Side-chain substitutions in a minibinder for RsbW

The target is the serine/threonine-protein kinase RsbW from Actinomycetes.

Target sequence: MEENAPLEREDAQLIEVRTAAIPHVVPTLRTIVADIAMRQDFDLDAVEDLRMAVDEACSMLLPAAADGKLTCVFSWIEGRIEVTVSVLSDEADHGDDTGLSWQLLTALATSARRTVTPADGRYLSRVQLVRESEAAPS

Starting minibinder, 92 residues: QEISLRRLIKEFIHAIAEILGLPDGYDEFDEIAEEVVKLLLSHPGNEDLVSKYLLKLASKVIRKSKNPKYDEEPIQEIVEEFSEKVFEELNR

Modelled complex:
Amino acid sequence: MEENAPLEREDAQLIEVRTAAIPHVVPTLRTIVADIAMRQDFDLDAVEDLRMAVDEACSMLLPAAADGKLTCVFSWIEGRIEVTVSVLSDEADHGDDTGLSWQLLTALATSARRTVTPADGRYLSRVQLVRESEAAPS
Amino acid sequence: QEISLRRLIKEFIHAIAEILGLPDGYDEFDEIAEEVVKLLLSHPGNEDLVSKYLLKLASKVIRKSKNPKYDEEPIQEIVEEFSEKVFEELNR
Repeated sequence: MEENAPLEREDAQLIEVRTAAIPHVVPTLRTIVADIAMRQDFDLDAVEDLRMAVDEACSMLLPAAADGKLTCVFSWIEGRIEVTVSVLSDEADHGDDTGLSWQLLTALATSARRTVTPADGRYLSRVQLVRESEAAPS
Repeated sequence: QEISLRRLIKEFIHAIAEILGLPDGYDEFDEIAEEVVKLLLSHPGNEDLVSKYLLKLASKVIRKSKNPKYDEEPIQEIVEEFSEKVFEELNR
């Protein structure tokens, strides 16, 4: 019986970072995504875009971290990197979708989305971004 | 047309940098500005696509500024204004 693996990414790699939700950790997260992108042969422009996208995702979520913790999951296959940043928040919404940080993030990534789901009397707030390499769709 | 686009893109960068308090020396953005001009000429698209390119430029200037507190509204207004100007130039 075949498992319903989402997306058929049989050899996807994953790094999960659980850390304090403070500005001090963002350079480390930028370094991790840059290292992944360089090893996956993303061009320098895409590497820099990913570093900036991590900045924007963290900027949106750090102020909302009610328990002072942040989780960042890096997942990738050849030609595609996904980064998911999440915090637990006391609010169901982090602000409007027309804010500059969201606009910047969506300009730096191939795609981005955010979700908020109830979790233990709080809300799990997530920002997910995807960057594909230049060999993506033409 | 390319000269006009290059001028608009450089004016855009200058306007964003001014809001952010950056000193003179915008030449480090010249290569990225040229890349944006080439993309605009080859994929003119619609005004929303132009806005995406300008937002990418703005994010690079913001990162350089090291300004932790800047007013977002002037930046958003500049992006809107220049998205219109660039789109009009592409369609003249």

All structures and binding outcomes here are computed predictions, and none comes from an assay.

1. Binder K56 forms salt bridges with target D45 and D49, and binder R63 with target E48 and D55. Do K56V and R63E weaken predicted binding? Yes, greatly, and the starting design remains the parent. No reliable complex emerges. Valine cannot pair with an acid and glutamate would repel one, so either substitution could be responsible.

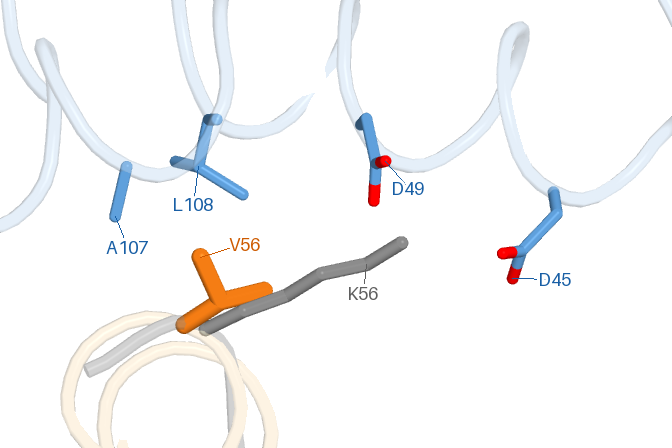
K56V overlaid near target D45 and D49, with the old side chain gray, the new one orange and target residues blue. Each close-up shows one of several predicted models, with close polar atoms joined by dashes; the text counts only contacts that most of the models share.

2. Besides its salt bridges, binder R63 rests on target M52. Binder Q76 lies against target L100 and hydrogen-bonds to Q103 and the T98 backbone. Do R63S and Q76M reduce predicted affinity? Yes, sharply. The binder finds no dependable placement, perhaps because serine lacks arginine's reach and charge, and methionine lacks glutamine's hydrogen-bonding amide.

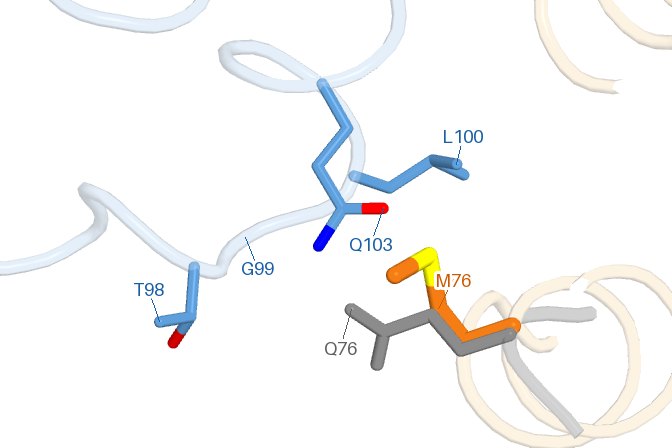
Q76M beside target T98, L100 and Q103.

3. Binder L55 sits against target Q103, L104 and A107, while K56 pairs with target D45 and D49. Binder K60 grazes target E48 and M52, and I75 meets target L100. What is the verdict on L55Q, K56A, K60Q and I75M? Strongly unfavourable; predicted binding falls and the docking is uncertain. Removing two positive charges beside an acidic surface while making a greasy contact polar probably costs too much.

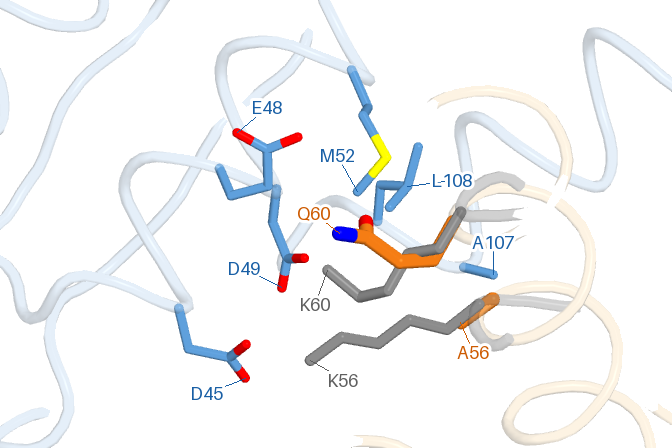
K56A and K60Q overlaid near target D45, E48, D49 and M52.

4. Binder L55 covers target L104 and A107, next to the salt bridges made by K56. Are L55Y and K56L an upgrade on the parent? No, they are a large predicted downgrade, with no trustworthy pose. Tyrosine may be too bulky for this spot, and leucine offers the target's aspartates no charge partner.

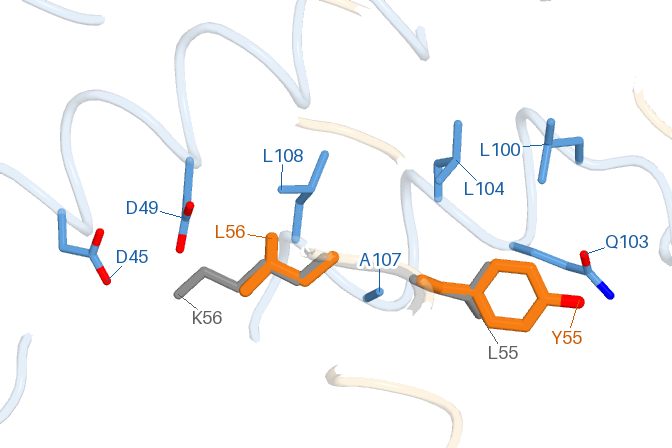
L55Y and K56L overlaid near target D49, L104 and A107.

5. Binder R63 pairs with target E48 and D55, and binder E72 lies against target L100 and hydrogen-bonds to its backbone. Do R63E and E72L make a weaker binder in the model? Yes, much weaker, and its position is unresolved. The likely costs are an acid facing acids and a leucine side chain that cannot hydrogen-bond.

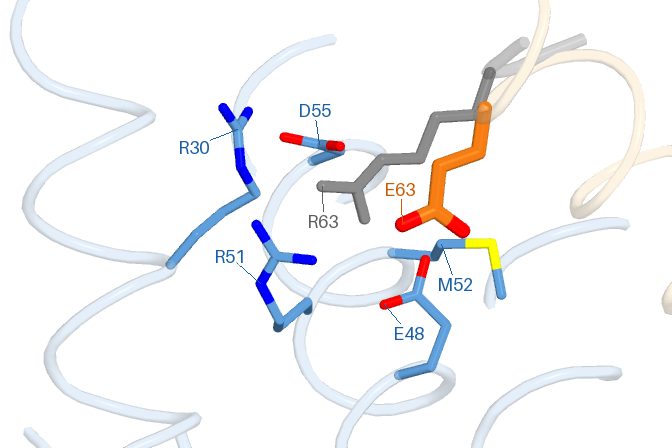
R63E overlaid among target R30, E48, R51, M52 and D55.

6. Binder S59 only brushes target M52, L104 and L108, and binder I62 brushes target L100 and L104. Do S59M and I62F lower the computed affinity? Yes, they lower it. The binder docks differently, with its M59 against target L100 and S101 and its F62 making no lasting contact. The larger side chains may not fit the original arrangement.

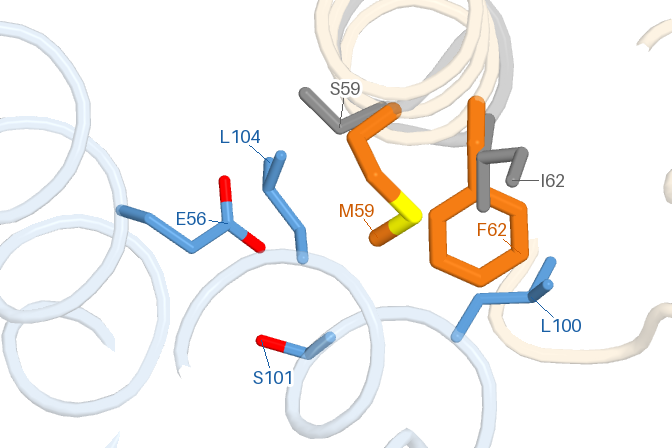
S59M and I62F in an overlay with target E56, L100, S101 and L104.

7. Binder K52 and L55 both touch target A107, binder R63 pairs with target E48 and D55, and binder Y70 leans on target L100. How do K52R, L55Q, R63K and Y70R fare? Very poorly; predicted binding drops and no credible complex forms. The substitutions at 52 and 63 preserve charge, so suspicion falls more on the polar replacements at 55 and 70, though none is tested alone.

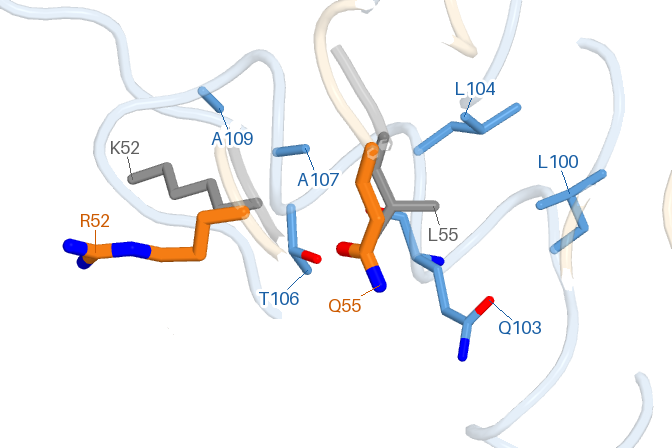
K52R and L55Q overlaid near target Q103, L104 and A107.

8. Binder K52 rests on target A107, and binder R63 reaches target E48 and D55. Do K52M and R63D improve on the parent? No, the prediction is far worse and gives no settled pose. Methionine could plausibly keep a nonpolar contact, so aspartate beside the target's acids looks the likelier problem.

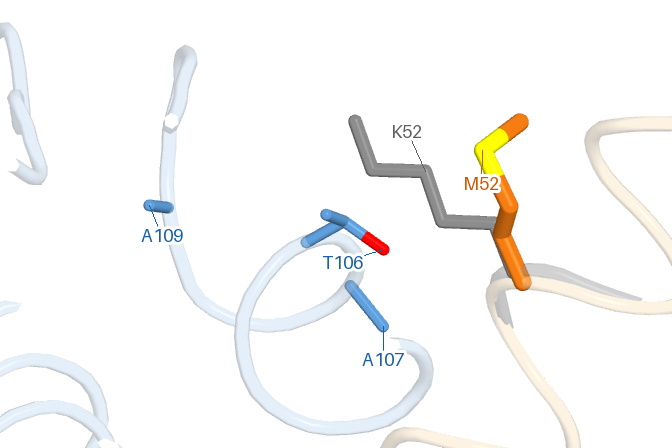
K52M overlaid near target T106, A107 and A109.

9. Binder K56 pairs with target D45 and D49, while binder R63 combines salt bridges with a contact on target M52. Is the binder predicted to be weaker with K56R and R63S? Yes, by a wide margin, and it cannot be placed reliably. Arginine preserves the charge at 56, which suggests that shrinking 63 is the greater loss.

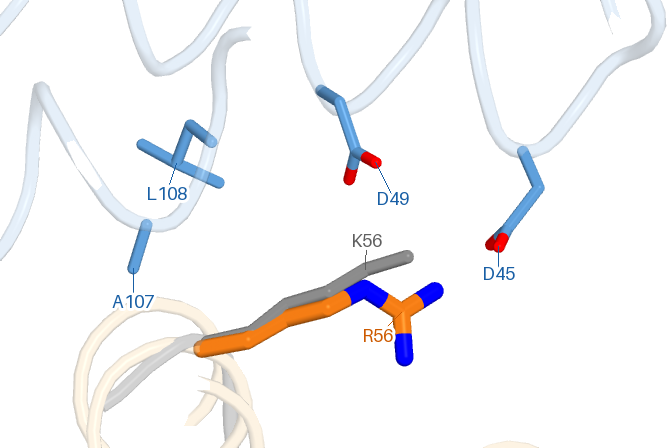
K56R overlaid near target D45, D49, A107 and L108.

10. Binder K60 skims target E48 and M52. Binder R63 pairs with target E48 and D55 but also lies near the target's positive R30 and R51. Do K60R and R63K reduce predicted affinity? No, they raise it, and this becomes the parent. Binder K63 pairs with target D55 and E56, while R60 has no consistent partner. Binder K52 gains a salt bridge to target D49, though it nears R131. Binder K56 gives up target D45 and settles on M52, and Y70 slips off target L100. Relief from repulsion at 63 may help, but R63K was also in step 7, so it guarantees nothing.

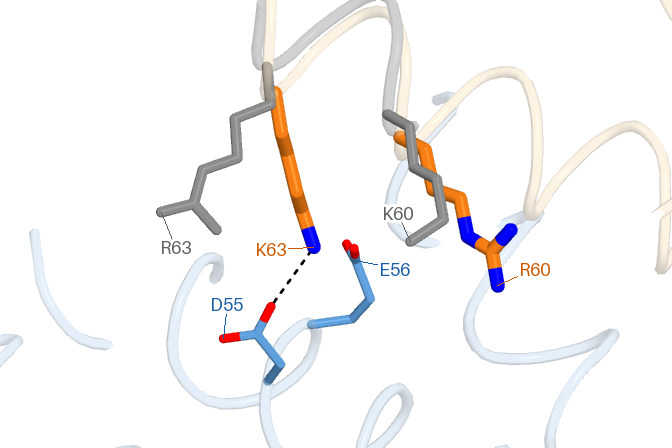
K60R and R63K in an overlay with target D55 and E56.

11. Binder Y53 has no regular target contact, whereas Q76 hydrogen-bonds to target T98 and Q103. What is the verdict on Y53T and Q76L? Strongly unfavourable in the prediction. Binder L76 still touches target L100 without those hydrogen bonds, and T53 stays out of contact. Binder K52 loses target D49 and L55 loses target L104, while S59 and Y70 gain contacts. The lost bonds may matter, but so may an indirect effect of removing the tyrosine.

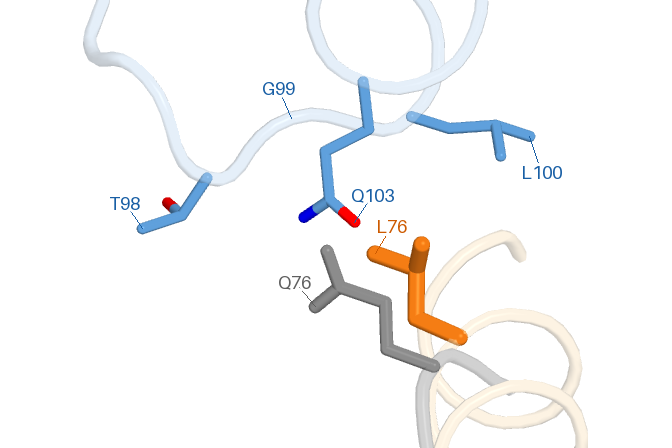
Q76L next to target T98, L100 and Q103.

12. Binder L55 meets target Q103 and L104, and K56 meets target D49, M52 and L108. Binder I62 and Y70 hardly reach target L100. Are L55Y, K56R, I62V and Y70W an upgrade? No, they are a steep predicted downgrade with uncertain docking. As in step 4, tyrosine at 55 may crowd the target helix, though the other substitutions could contribute.

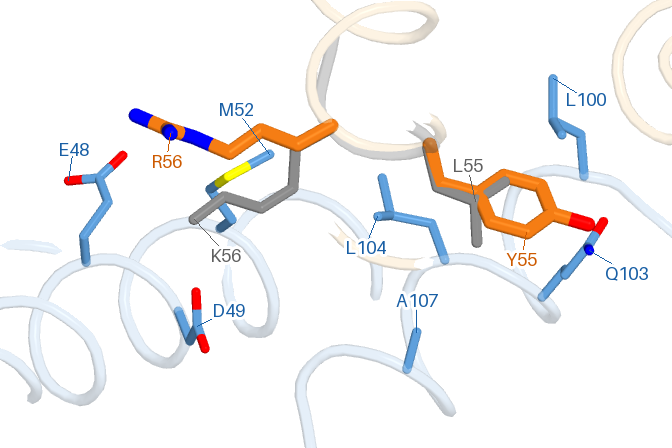
L55Y and K56R overlaid near target D49, M52, Q103 and L104.

13. Binder K52 now pairs with target D45 and D49 and touches A107, while binder L55 lies on target Q103 and L104. Do K52N and L55H weaken modelled binding? Yes, severely, leaving no convincing pose. Asparagine lacks the charge for salt bridges, and histidine is probably a poor match for a site that suits leucine.

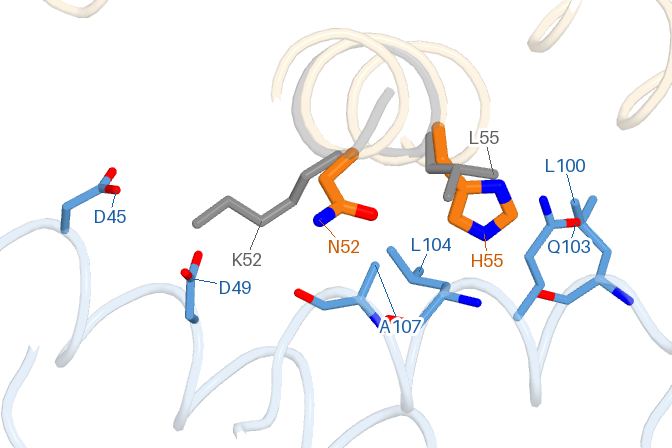
K52N and L55H overlaid near target D45, D49, Q103 and L104.

14. Binder K52 and K56 share target D49, binder I62 grazes target L100, and binder K63 pairs with target D55 and E56. Do K52E, K56R, I62L and K63G reduce expected affinity? Yes, drastically, and the complex is poorly defined. Glutamate would face the target's acids, while glycine removes salt bridges and may loosen the binder's helix.

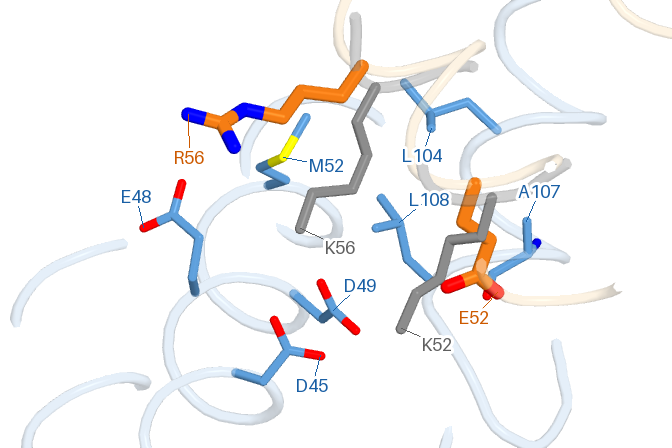
K52E and K56R overlaid near target D45, E48 and D49.

15. Binder L49 makes no lasting target contact, L55 touches target Q103 and L104, K63 pairs with target D55 and E56, and E72 bonds to the target's L100 backbone. How do L49M, L55V, K63I and E72F fare? Very unfavourably; predicted binding falls, with no dependable pose. Valine may fall short of the target, and neither isoleucine nor phenylalanine can replace the polar interactions.

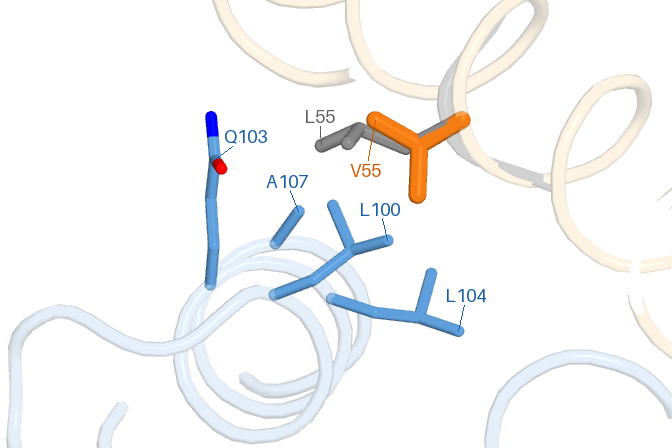
L55V overlaid near target Q103, L104 and A107.

16. Binder S59 lightly touches target M52, E56 and L104, and binder K63 forms salt bridges with target D55 and E56. Are S59A and K63Y an upgrade on the parent? Yes, a predicted upgrade, and both carry forward. Binder A59 nestles against target M52 and L108, and Y63 also lies on that methionine. Binder L55 and K56 reach target A107, and K56 regains D45 but leaves M52, while binder K52 loses target D49. Nonpolar packing around the methionine apparently outweighs the lost salt bridges, although the two substitutions cannot be credited separately.

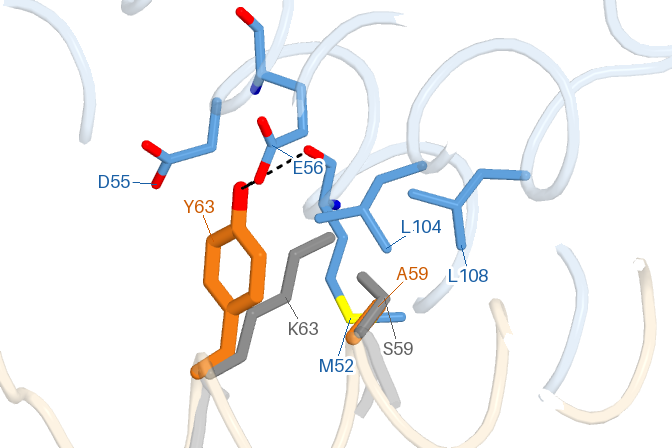
S59A and K63Y in an overlay with target M52, D55, E56 and L108.

17. Binder K56 pairs with target D45 and D49 and touches A107, while binder I32, L41 and K64 have no regular target partners. Do I32N, L41E, K56R and K64R make a weaker binder in the prediction? No, a stronger one, which becomes the parent. Binder R56 keeps target D49, hydrogen-bonds to the A107 backbone and lies against A107 and L108. Binder R60 gains a hydrogen bond to the target's D45 backbone, N32 just grazes D45, and E41 and R64 stay out of contact. Arginine's reach at 56 may explain the gain, but it is not isolated, and steps 9, 12 and 14 did badly with it in other combinations.

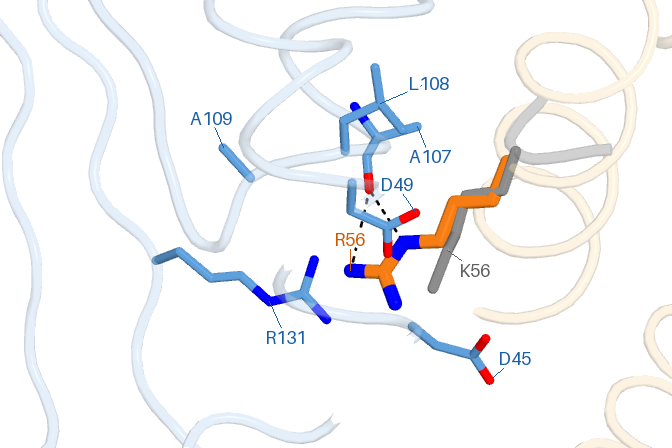
K56R among target D45, D49, A107, L108 and R131.

18. Binder E35 sits near the like charge of target D45, and binder Q76 hydrogen-bonds to target T98 and Q103. Do E35K and Q76L reduce predicted affinity? No, it stays about the same, and the parent is kept. Binder K35 forms a salt bridge with target D45, while L76 keeps only the contact with target L100. A gain and a loss may cancel, or both may be minor. Either way, Q76L alone may not explain the large drop in step 11.

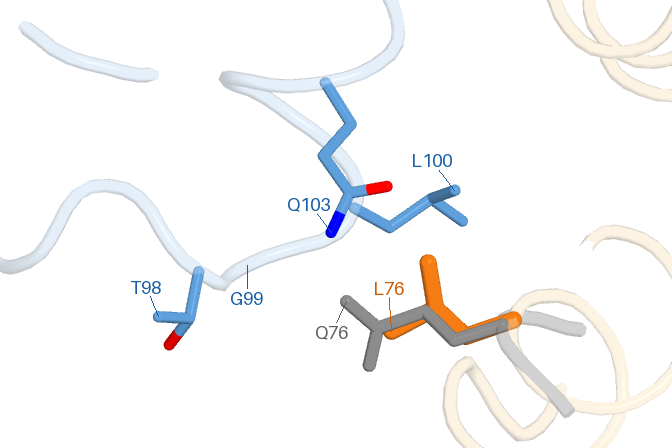
Q76L alongside target T98, L100 and Q103.

The best design comes from step 17 and carries I32N, L41E, K56R, S59A, K60R, K63Y and K64R. It is predicted to bind far better than the start, with a confidently modelled interface.

Final sequence: QEISLRRLIKEFIHAIAEILGLPDGYDEFDENAEEVVKLLESHPGNEDLVSKYLLRLAARVIYRSKNPKYDEEPIQEIVEEFSEKVFEELNR

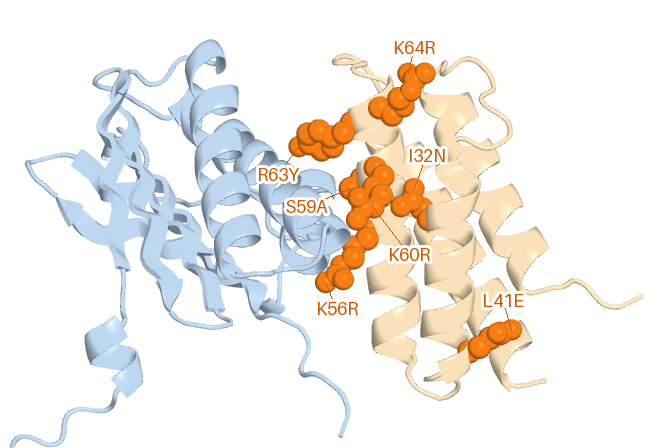
The whole final complex, with the target pale blue, the binder pale orange and side chains that differ from the start as orange spheres.

What does this target want from a binder? The predictions favor positive side chains facing its D45 and D49, supplied here by binder R56 and R60. Beside them they favor close nonpolar packing, with leucine at 55 against target L104 and A107, the stem of K52 on A107, and a small alanine at 59 against target M52 and L108. Position 63 need not be charged, since tyrosine covers target M52 and hydrogen-bonds to D55 and E56. Binder Y70, E72, I75 and Q76 surround target L100, with E72 and Q76 adding hydrogen bonds to the target backbone.

The predictions argue against acids at binder 52 or 63, very small residues at 63, loss of charge at 56, nonpolar residues at 72, added bulk at 59 and 62 together, and any of the tested replacements for L55. Every step combines substitutions, so these preferences are inferences about the individual positions.